# Shaping a nanobody against a bacterial dehydratase

The target is 4a-hydroxytetrahydrobiopterin dehydratase from a Nitrospirota bacterium.

Target sequence: METAMDSGWIESGSAIEREFTFSSYLDGAKFAATVAEKAEEVAHHPDIVIGYKKVKIITTTHDRGDTVTQKDINLANEIDTLYQAG

Starting nanobody, numbered sequentially rather than by an antibody scheme: QVQLQESGGGLVQPGGSLRLSCAASGSIFRIGIMGWYRQVPGKERELVATIFRDDNTDFADSARGRFTISRGNAKNTVYLQMNNLKPEDTAVYYCWSLSRGPDGGQTWGQGTQVTVSS

This is the structural model for those sequences.
């Protein structure tokens, strides 16, 4: 199990982001939909970029001038849990 | 790669205080976000406190008002001051950081045990 925790979320510009990998394109798309459902539940919405067998999630808090806040850290933790369950 | 070293854990009586320290080393990239998680065996890690790149701080509800988080002068060390400790604060406390660049990313320390017991 290569360094999944060490290669997880990174700070990029005024956001945090993580790229998740999948065995198929469809599994990535299903994950993205699950993340979108969580975002609606917590009322905090990331950018979700679906690539070939990869999904990149980018989150920042816009109403603070686009900066990382606790909302972003909390969402990232929820997303990690969703990924590990899938 | 970034490495984190925690210290300051131990045994303390209810109502007591501890100060945890976390020093970052390794990677040449600046660390902007640091914080603390804690974990009781058999449960998921819980975010306790965060200090952001702009030095704003935030806390879990269970810690708010009792704990403070601050940075050292070099900005690659953080401290968690824990006051009025309760038995339910007993856990392994993990320093955590998020940084930029190819050597950056998410990093965890090895953990330090905090035990609150009479």
């Amino acid at each position: 199990m290569e360094t999944a925790m060490d290669s997880g979320w990174i700070e990029s510009g005024s956001a945090i982001e993580r790229e998740f990998t999948f065995s198929s394109y469809l599994d990535g798309a299903k994950f993205a939909a699950t993340v979108a459902e969580k975002a609606e539940e917590v009322a905090h919405h990331p950018d979700i970029v679906i690539g070939y067998k990869k999904v990149k999630i980018i989150t920042t808090t816009h109403d603070r001038g686009d900066t990382v806040t606790q909302k972003d850290i909390n969402l990232a933790n929820e997303i990690d849990t969703l990924y590990q369950a899938g | 790669q970034v490495q984190l070293q925690e210290s300051g854990g131990g045994l303390v009586q209810p109502g007591g205080s501890l100060r945890l320290s976390c020093a970052a080393s390794g990677s040449i990239f600046r660390i902007g976000i640091m914080g603390w998680y804690r974990q009781v065996p058999g449960k998921e890690r819980e975010l306790v406190a965060t200090i952001f790149r702009d030095d704003n701080t935030d806390f879990a509800d269970s810690a708010r008002g009792r704990f403070t988080i601050s940075r050292g002068n070099a900005k690659n060390t953080v401290y968690l001051q824990m006051n009025n400790l309760k038995p339910e604060d007993t856990a392994v406390y993990y320093c955590w950081s998020l940084s930029r660049g190819p050597d950056g990313g998410q990093t965890w320390g090895q953990g330090t045990q905090v035990t609150v017991s009479s």

Every structure and outcome here is a computed prediction, and none has been confirmed by experiment.

## Around the target's Glu11 strand

The binder's Asp58, in CDR2, rests against target Gln70. Its Arg100, in CDR3, forms a salt bridge with target Glu11 and a hydrogen bond to the Gly13 backbone. Say we introduce Asp58Pro/Arg100Lys: is the prediction a gain, a loss or no real change in binding?

A loss, so the starting nanobody remains the working design. The mutant cannot be placed reliably on the target. Proline may strain CDR2, or lysine may fail to reproduce arginine's hydrogen bonding.

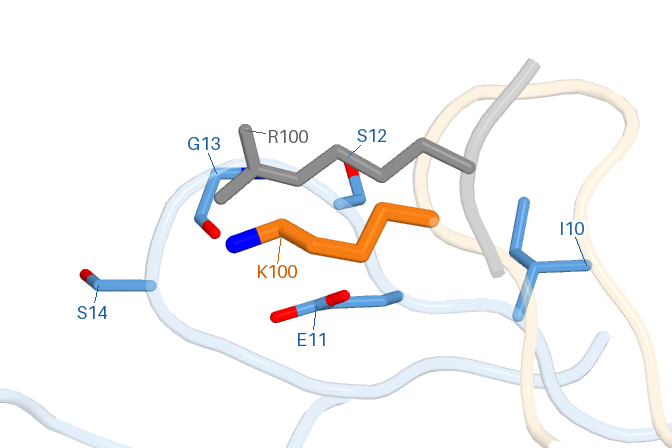
Arg100Lys is overlaid on the earlier pose near target Glu11 and Gly13, with the old side chain gray, the new one orange and target residues blue. Throughout, dashed lines are the polar contacts of just the one model drawn; the discussion ignores those that don't recur across predictions.

Ile33, in the binder's CDR1, lies against target Glu11 and Val68. Is Ile33Phe/Arg100Lys predicted to bind more strongly or more weakly than the working design?

More weakly, and its position on the target is uncertain. A phenyl ring may be too bulky where isoleucine fits, although the repeated lysine replacement could equally be responsible.

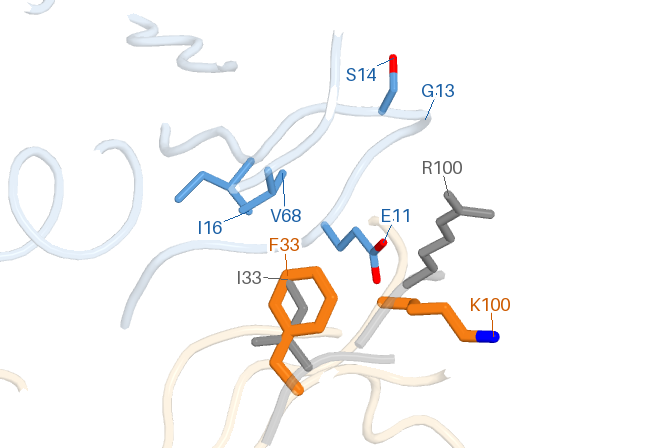
Ile33Phe/Arg100Lys is shown with target Glu11, Gly13 and Val68.

The binder's Leu98, in CDR3, nestles among target Trp9, Ile10, Glu11 and Ile16, while its Gln106 grazes target Met5, Trp9 and Asp80. How does Leu98Arg/Gln106Arg alter the modelled interaction?

It diminishes it, and no dependable pose emerges. Leucine's surroundings are largely hydrophobic, so burying a charge there is probably costly, though the second arginine may contribute.

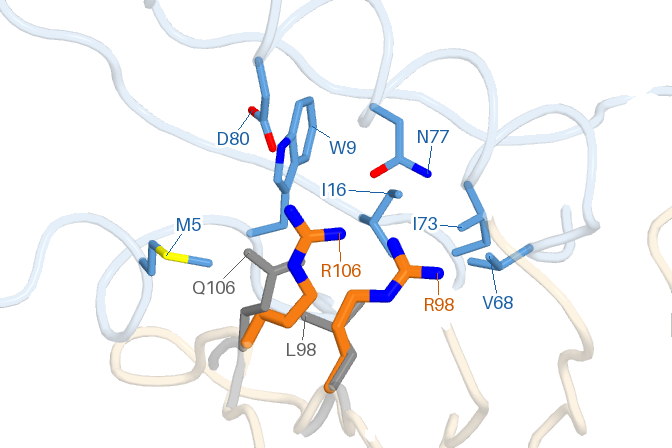
Leu98Arg/Gln106Arg is overlaid on the earlier pose beside target Met5, Trp9, Ile16 and Asp80.

Suppose Leu98Glu/Arg100Lys brings a negative charge to that hydrophobic patch and again changes the partner of target Glu11. Should we expect binding to rise, fall or hold steady?

It is predicted to fall, with the new contacts unresolved. Mutants with either charge at position 98 fare worse, suggesting a need for a nonpolar side chain, though neither replacement is tested alone.

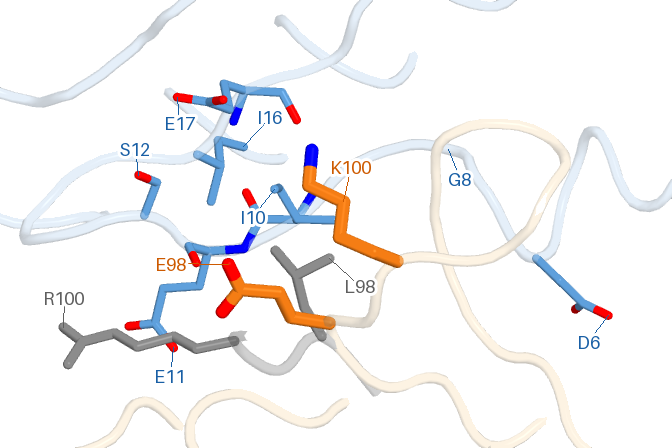
Leu98Glu/Arg100Lys is overlaid on the earlier pose near target Ile10, Glu11 and Ile16.

## CDR2 and the target loop around Val68

The binder's Phe52 leans on target Val68, Thr69 and Ile73, sharing Val68 with binder Ile33. Is Ile33Lys/Phe52Leu a stronger or weaker predicted binder than the working design?

Weaker, and its placement is unreliable. Lysine may put a charge too close to the nonpolar valine, while leucine may cover less surface than the ring.

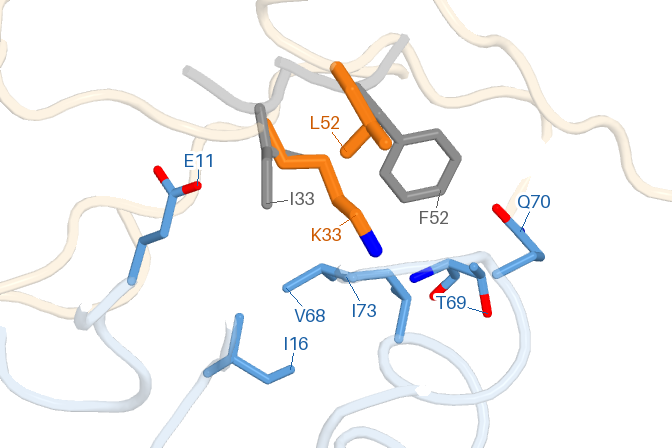
Ile33Lys/Phe52Leu is overlaid on the earlier pose with target Glu11, Val68, Thr69 and Ile73.

Phe52Gln/Asp54Asn exchanges the same ring for an amide and neutralizes binder Asp54, which has no lasting target contact. What does this do to the predicted interaction?

It greatly enhances it, and this mutant becomes the working design. Gln52 lies against target Thr67 and Val68 and hydrogen-bonds to the Val68 backbone, while Asn54 only brushes target Ser14. The pose shifts: the backbones of binder Ile33 and Arg53 now hydrogen-bond to target Glu11, while binder Tyr37 and Leu47 lose contact with target Asn77 and Ile73, respectively. Glutamine probably suits a loop with exposed backbone groups, but removing a negative charge from CDR2 may also help it approach the target's glutamate.

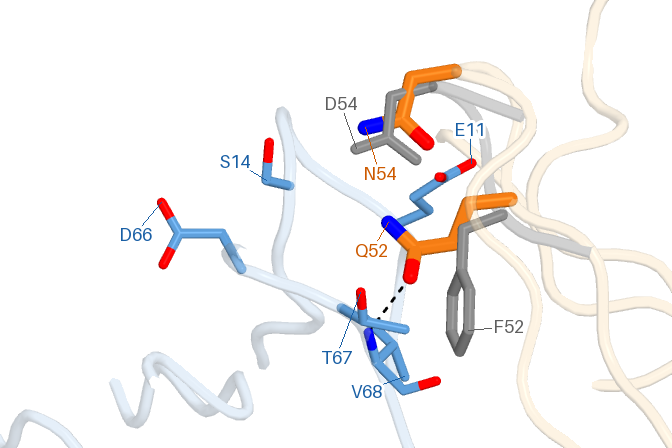
Phe52Gln/Asp54Asn is shown with target Ser14, Thr67 and Val68, the old binder overlaid on the new pose.

In this pose, binder Asp58 forms a salt bridge with target Arg64, touches Thr69 and hydrogen-bonds to the Gln70 backbone. Binder Leu98 sits against target Trp9, Ile10 and Ile16. If we make Asp58His/Leu98Phe, does predicted binding gain, lose or stay level?

It loses heavily, leaving no trustworthy pose. Histidine lacks the negative charge for the salt bridge, and phenylalanine may crowd the leucine's site.

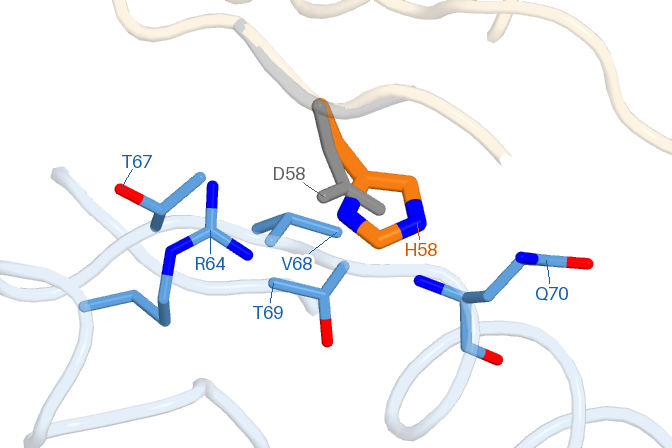
Asp58His is overlaid on the earlier pose beside target Arg64, Thr69 and Gln70.

Gln52Phe/Asn54Gly restores the ring where glutamine bonds to target Val68 and removes the side chain near target Ser14. Is the expected binding stronger or weaker than the working design's?

Far weaker, with no reliable placement. Phenylalanine's side chain cannot make that hydrogen bond, which supports a role for Gln52, although glycine may also loosen CDR2.

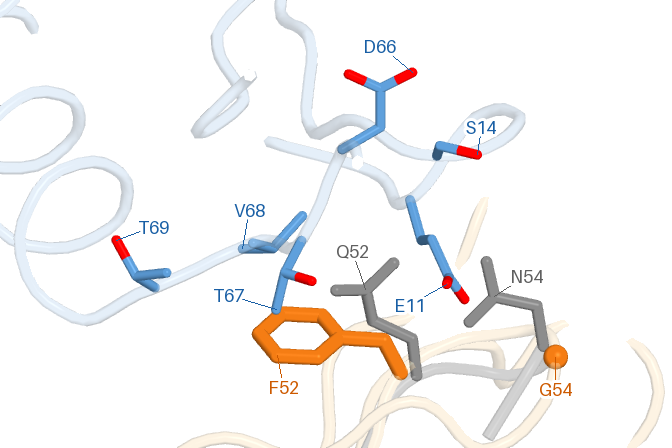
Gln52Phe/Asn54Gly is overlaid on the earlier pose near target Ser14, Thr67 and Val68.

Next to Gln52, binder Arg53 rests against target Glu11 and bonds to it through its own backbone. How does Gln52Leu/Arg53Lys change the computed interaction?

It weakens it sharply. Leu52 touches target Ser14, Thr67 and Val68 but makes no hydrogen bond, and Lys53 keeps the backbone bond without the packing. Binder Asn56 also loses its hold on target Thr67, and binder Asp58 its bond to target Gln70. Nonpolar contact alone seems insufficient to keep CDR2 aligned with this loop.

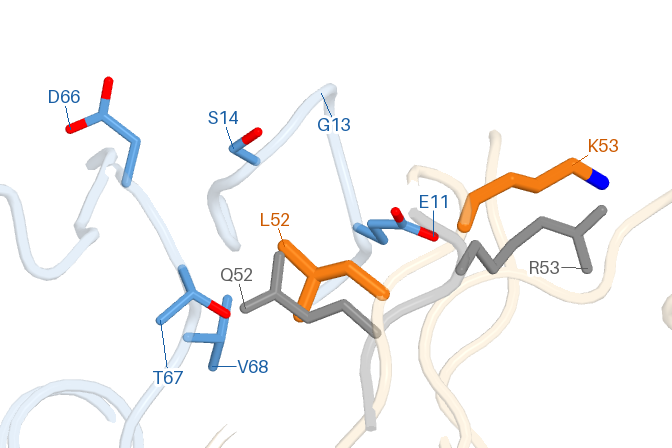
Gln52Leu/Arg53Lys is shown with target Glu11, Ser14, Thr67 and Val68.

## CDR3 along target Ile10 and Glu11

Binder Ser99 pairs backbone to backbone with target Glu11, while binder Pro102 has no persistent partner. Say we build Ser99Lys/Pro102Leu: gain, loss or little change in predicted binding?

A large loss. Lys99 retains the backbone bond and Leu102 still finds no steady partner, so the contacts do not explain the result.

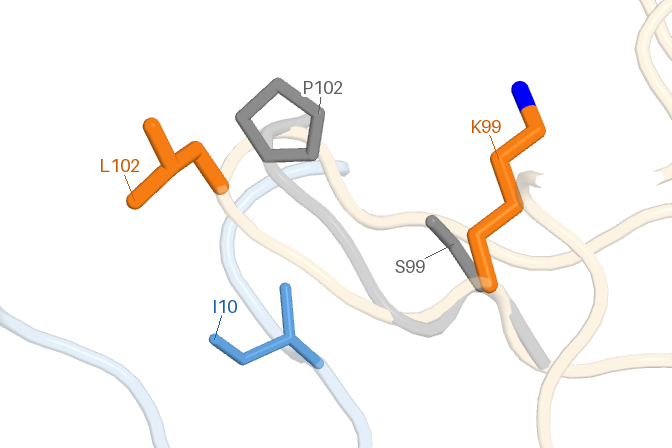
Ser99Lys/Pro102Leu is shown with target Ile10.

Leu98Phe/Asp103Glu enlarges the binder residue facing target Trp9, Ile10 and Ile16, and lengthens an aspartate that just reaches Ile10. Is this mutant predicted to be stronger or weaker than the working design?

Much weaker, and its contacts cannot be assigned. Both mutants carrying Phe98 fall far behind, hinting that the patch selects for shape as well as hydrophobicity.

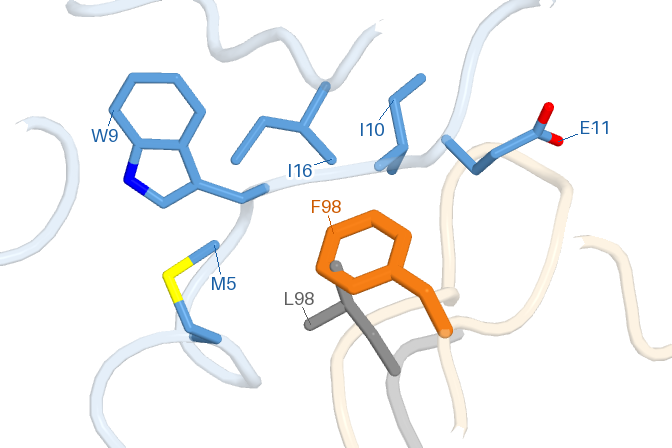
Leu98Phe is shown among target Met5, Trp9, Ile10 and Ile16.

Gly32, in the binder's CDR1, skims target Glu11, the backbone partner of binder Ser99. What effect does Gly32His/Ser99Val have on the modelled interaction?

It greatly diminishes it, and no convincing pose results. Histidine may not fit where glycine does, or the branched valine may disturb CDR3.

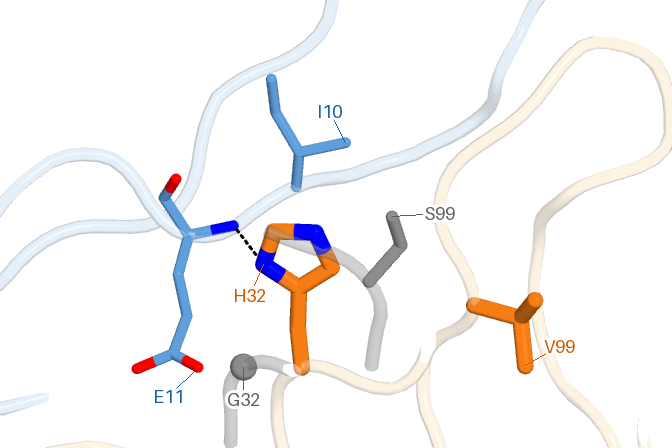
Gly32His/Ser99Val is shown beside target Ile10 and Glu11.

## CDR2 and the outer stretch of CDR3

Binder Asn56 hydrogen-bonds to the target's Gly65 backbone and to Thr67, against which it also rests. Suppose we make Asn56Ala/Asp103Asn, also neutralizing the aspartate near target Ile10. Does expected binding improve, decline or hold?

It declines steeply, with the pose in doubt. Alanine cannot supply asparagine's side-chain hydrogen bonds, which seems a likelier cause than the change at peripheral position 103.

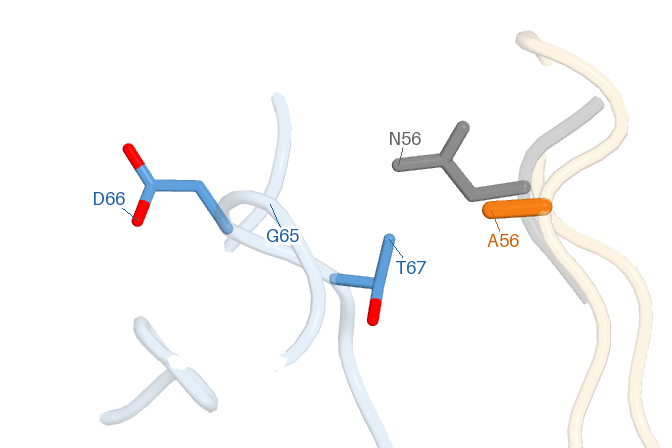
Asn56Ala is shown with target Gly65, Asp66 and Thr67.

Binder Thr50 lightly contacts target Val68 and Ile73, and binder Arg53 lies along target Glu11. Does Thr50Ser/Arg53Tyr give a stronger or weaker predicted binder?

A far weaker one. Ser50 grazes only Val68, and Tyr53 keeps the backbone bond to Glu11 but loses the packing. The backbone bond between binder Gly105 and target Trp9 also disappears. Since lysine gives up the same packing, arginine may fit position 53 particularly well.

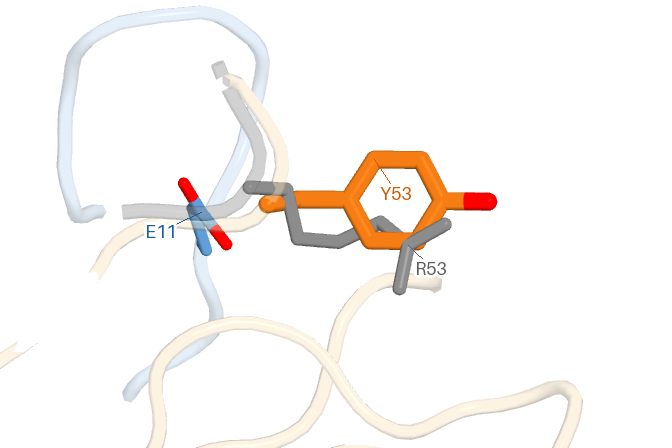
Arg53Tyr is shown beside target Glu11.

Binder Thr57 makes glancing contact with target Arg64 and Thr67, as binder Gly104 does with target Gly8, Trp9 and Ile10. How does Thr57Gln/Gly104Val affect the predicted interaction?

It is much diminished. Gln57 keeps the same faint contacts, but Val104 has no steady ones, and binder Gly105 again loses its bond to target Trp9. Position 104 may need a backbone shape that glycine adopts more easily than valine.

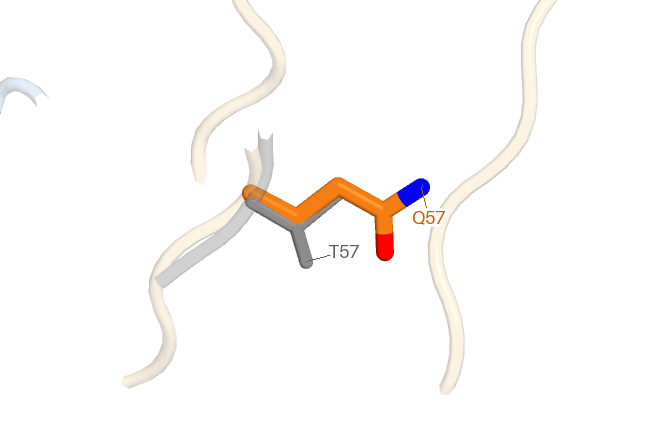
Thr57Gln is shown with no target residue close enough to be drawn.

Say Gln52Leu/Asp103Arg removes the amide bonded to target Val68 and reverses the charge near target Ile10. Is the forecast a gain, a loss or no real change in binding?

A large loss, without a dependable pose. Leucine's inability to replace glutamine's hydrogen bond is again a plausible cause, though the charge reversal may add to it.

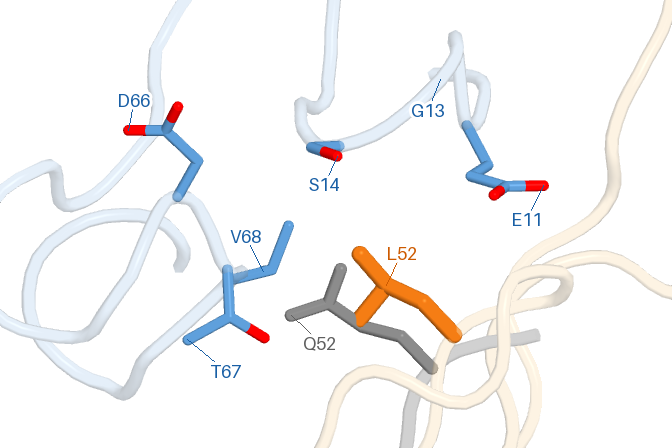
Gln52Leu is shown with target Ser14, Thr67 and Val68.

Binder Ser99 and Gly105 pair with the backbones of target Glu11 and Trp9, respectively. Is Ser99Pro/Gly105Gln predicted to bind more strongly or more weakly than the working design?

More strongly, and both replacements are kept. Pro99 preserves the bond to Glu11, presumably through its carbonyl, since proline has no backbone NH. Gln105 has no stable target contact, but binder Gln106 gains a hydrogen bond to the target's Asp6 backbone, and binder Trp108 settles against target Ala4. Unlike lysine or valine, proline may hold CDR3 in a suitable shape. Alternatively, Gln105 may redirect the loop toward the target's N-terminus.

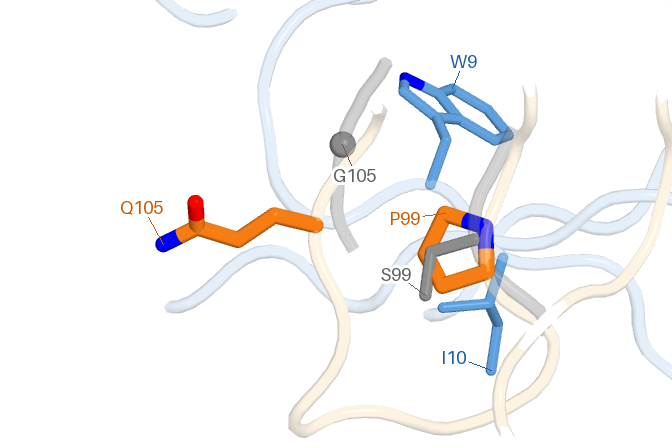
Ser99Pro/Gly105Gln is shown with target Trp9 and Ile10.

## The whole interface

The best design carries Phe52Gln/Asp54Asn/Ser99Pro/Gly105Gln. It is predicted to bind far better than the starting nanobody, with moderate confidence in the modelled interface.

Final sequence: QVQLQESGGGLVQPGGSLRLSCAASGSIFRIGIMGWYRQVPGKERELVATIQRNDNTDFADSARGRFTISRGNAKNTVYLQMNNLKPEDTAVYYCWSLPRGPDGQQTWGQGTQVTVSS

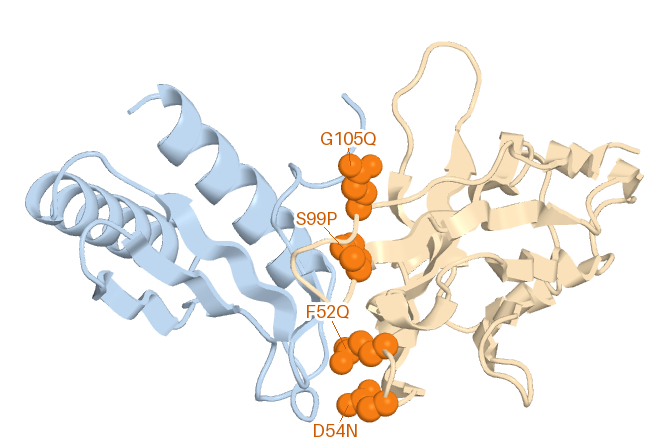
The final complex has the target in pale blue and the binder in pale orange, with side chains that differ from the start as orange spheres.

The predictions favor a binder that holds target Glu11 through the backbones of positions 33, 53 and 99, here isoleucine, arginine and proline. Along the target's stretch from Arg64 to Gln70, they favor polar CDR2 side chains: amides at 52 and 56 to bond to exposed backbone, and aspartate at 58 to pair with target Arg64. At binder position 98 they favor a medium-sized aliphatic residue, leucine, against target Met5, Trp9, Ile10 and Ile16, with binder Gln106 and Trp108 extending the contact along the target's N-terminus.

They disfavor charge or an aromatic ring at binder positions 33 and 98, nonpolar residues at 52 and 56, replacing Arg53 or Asp58, and added bulk at Gly32 or Gly104. Because every mutant changes two residues, these preferences are inferred from pairs rather than established for single positions.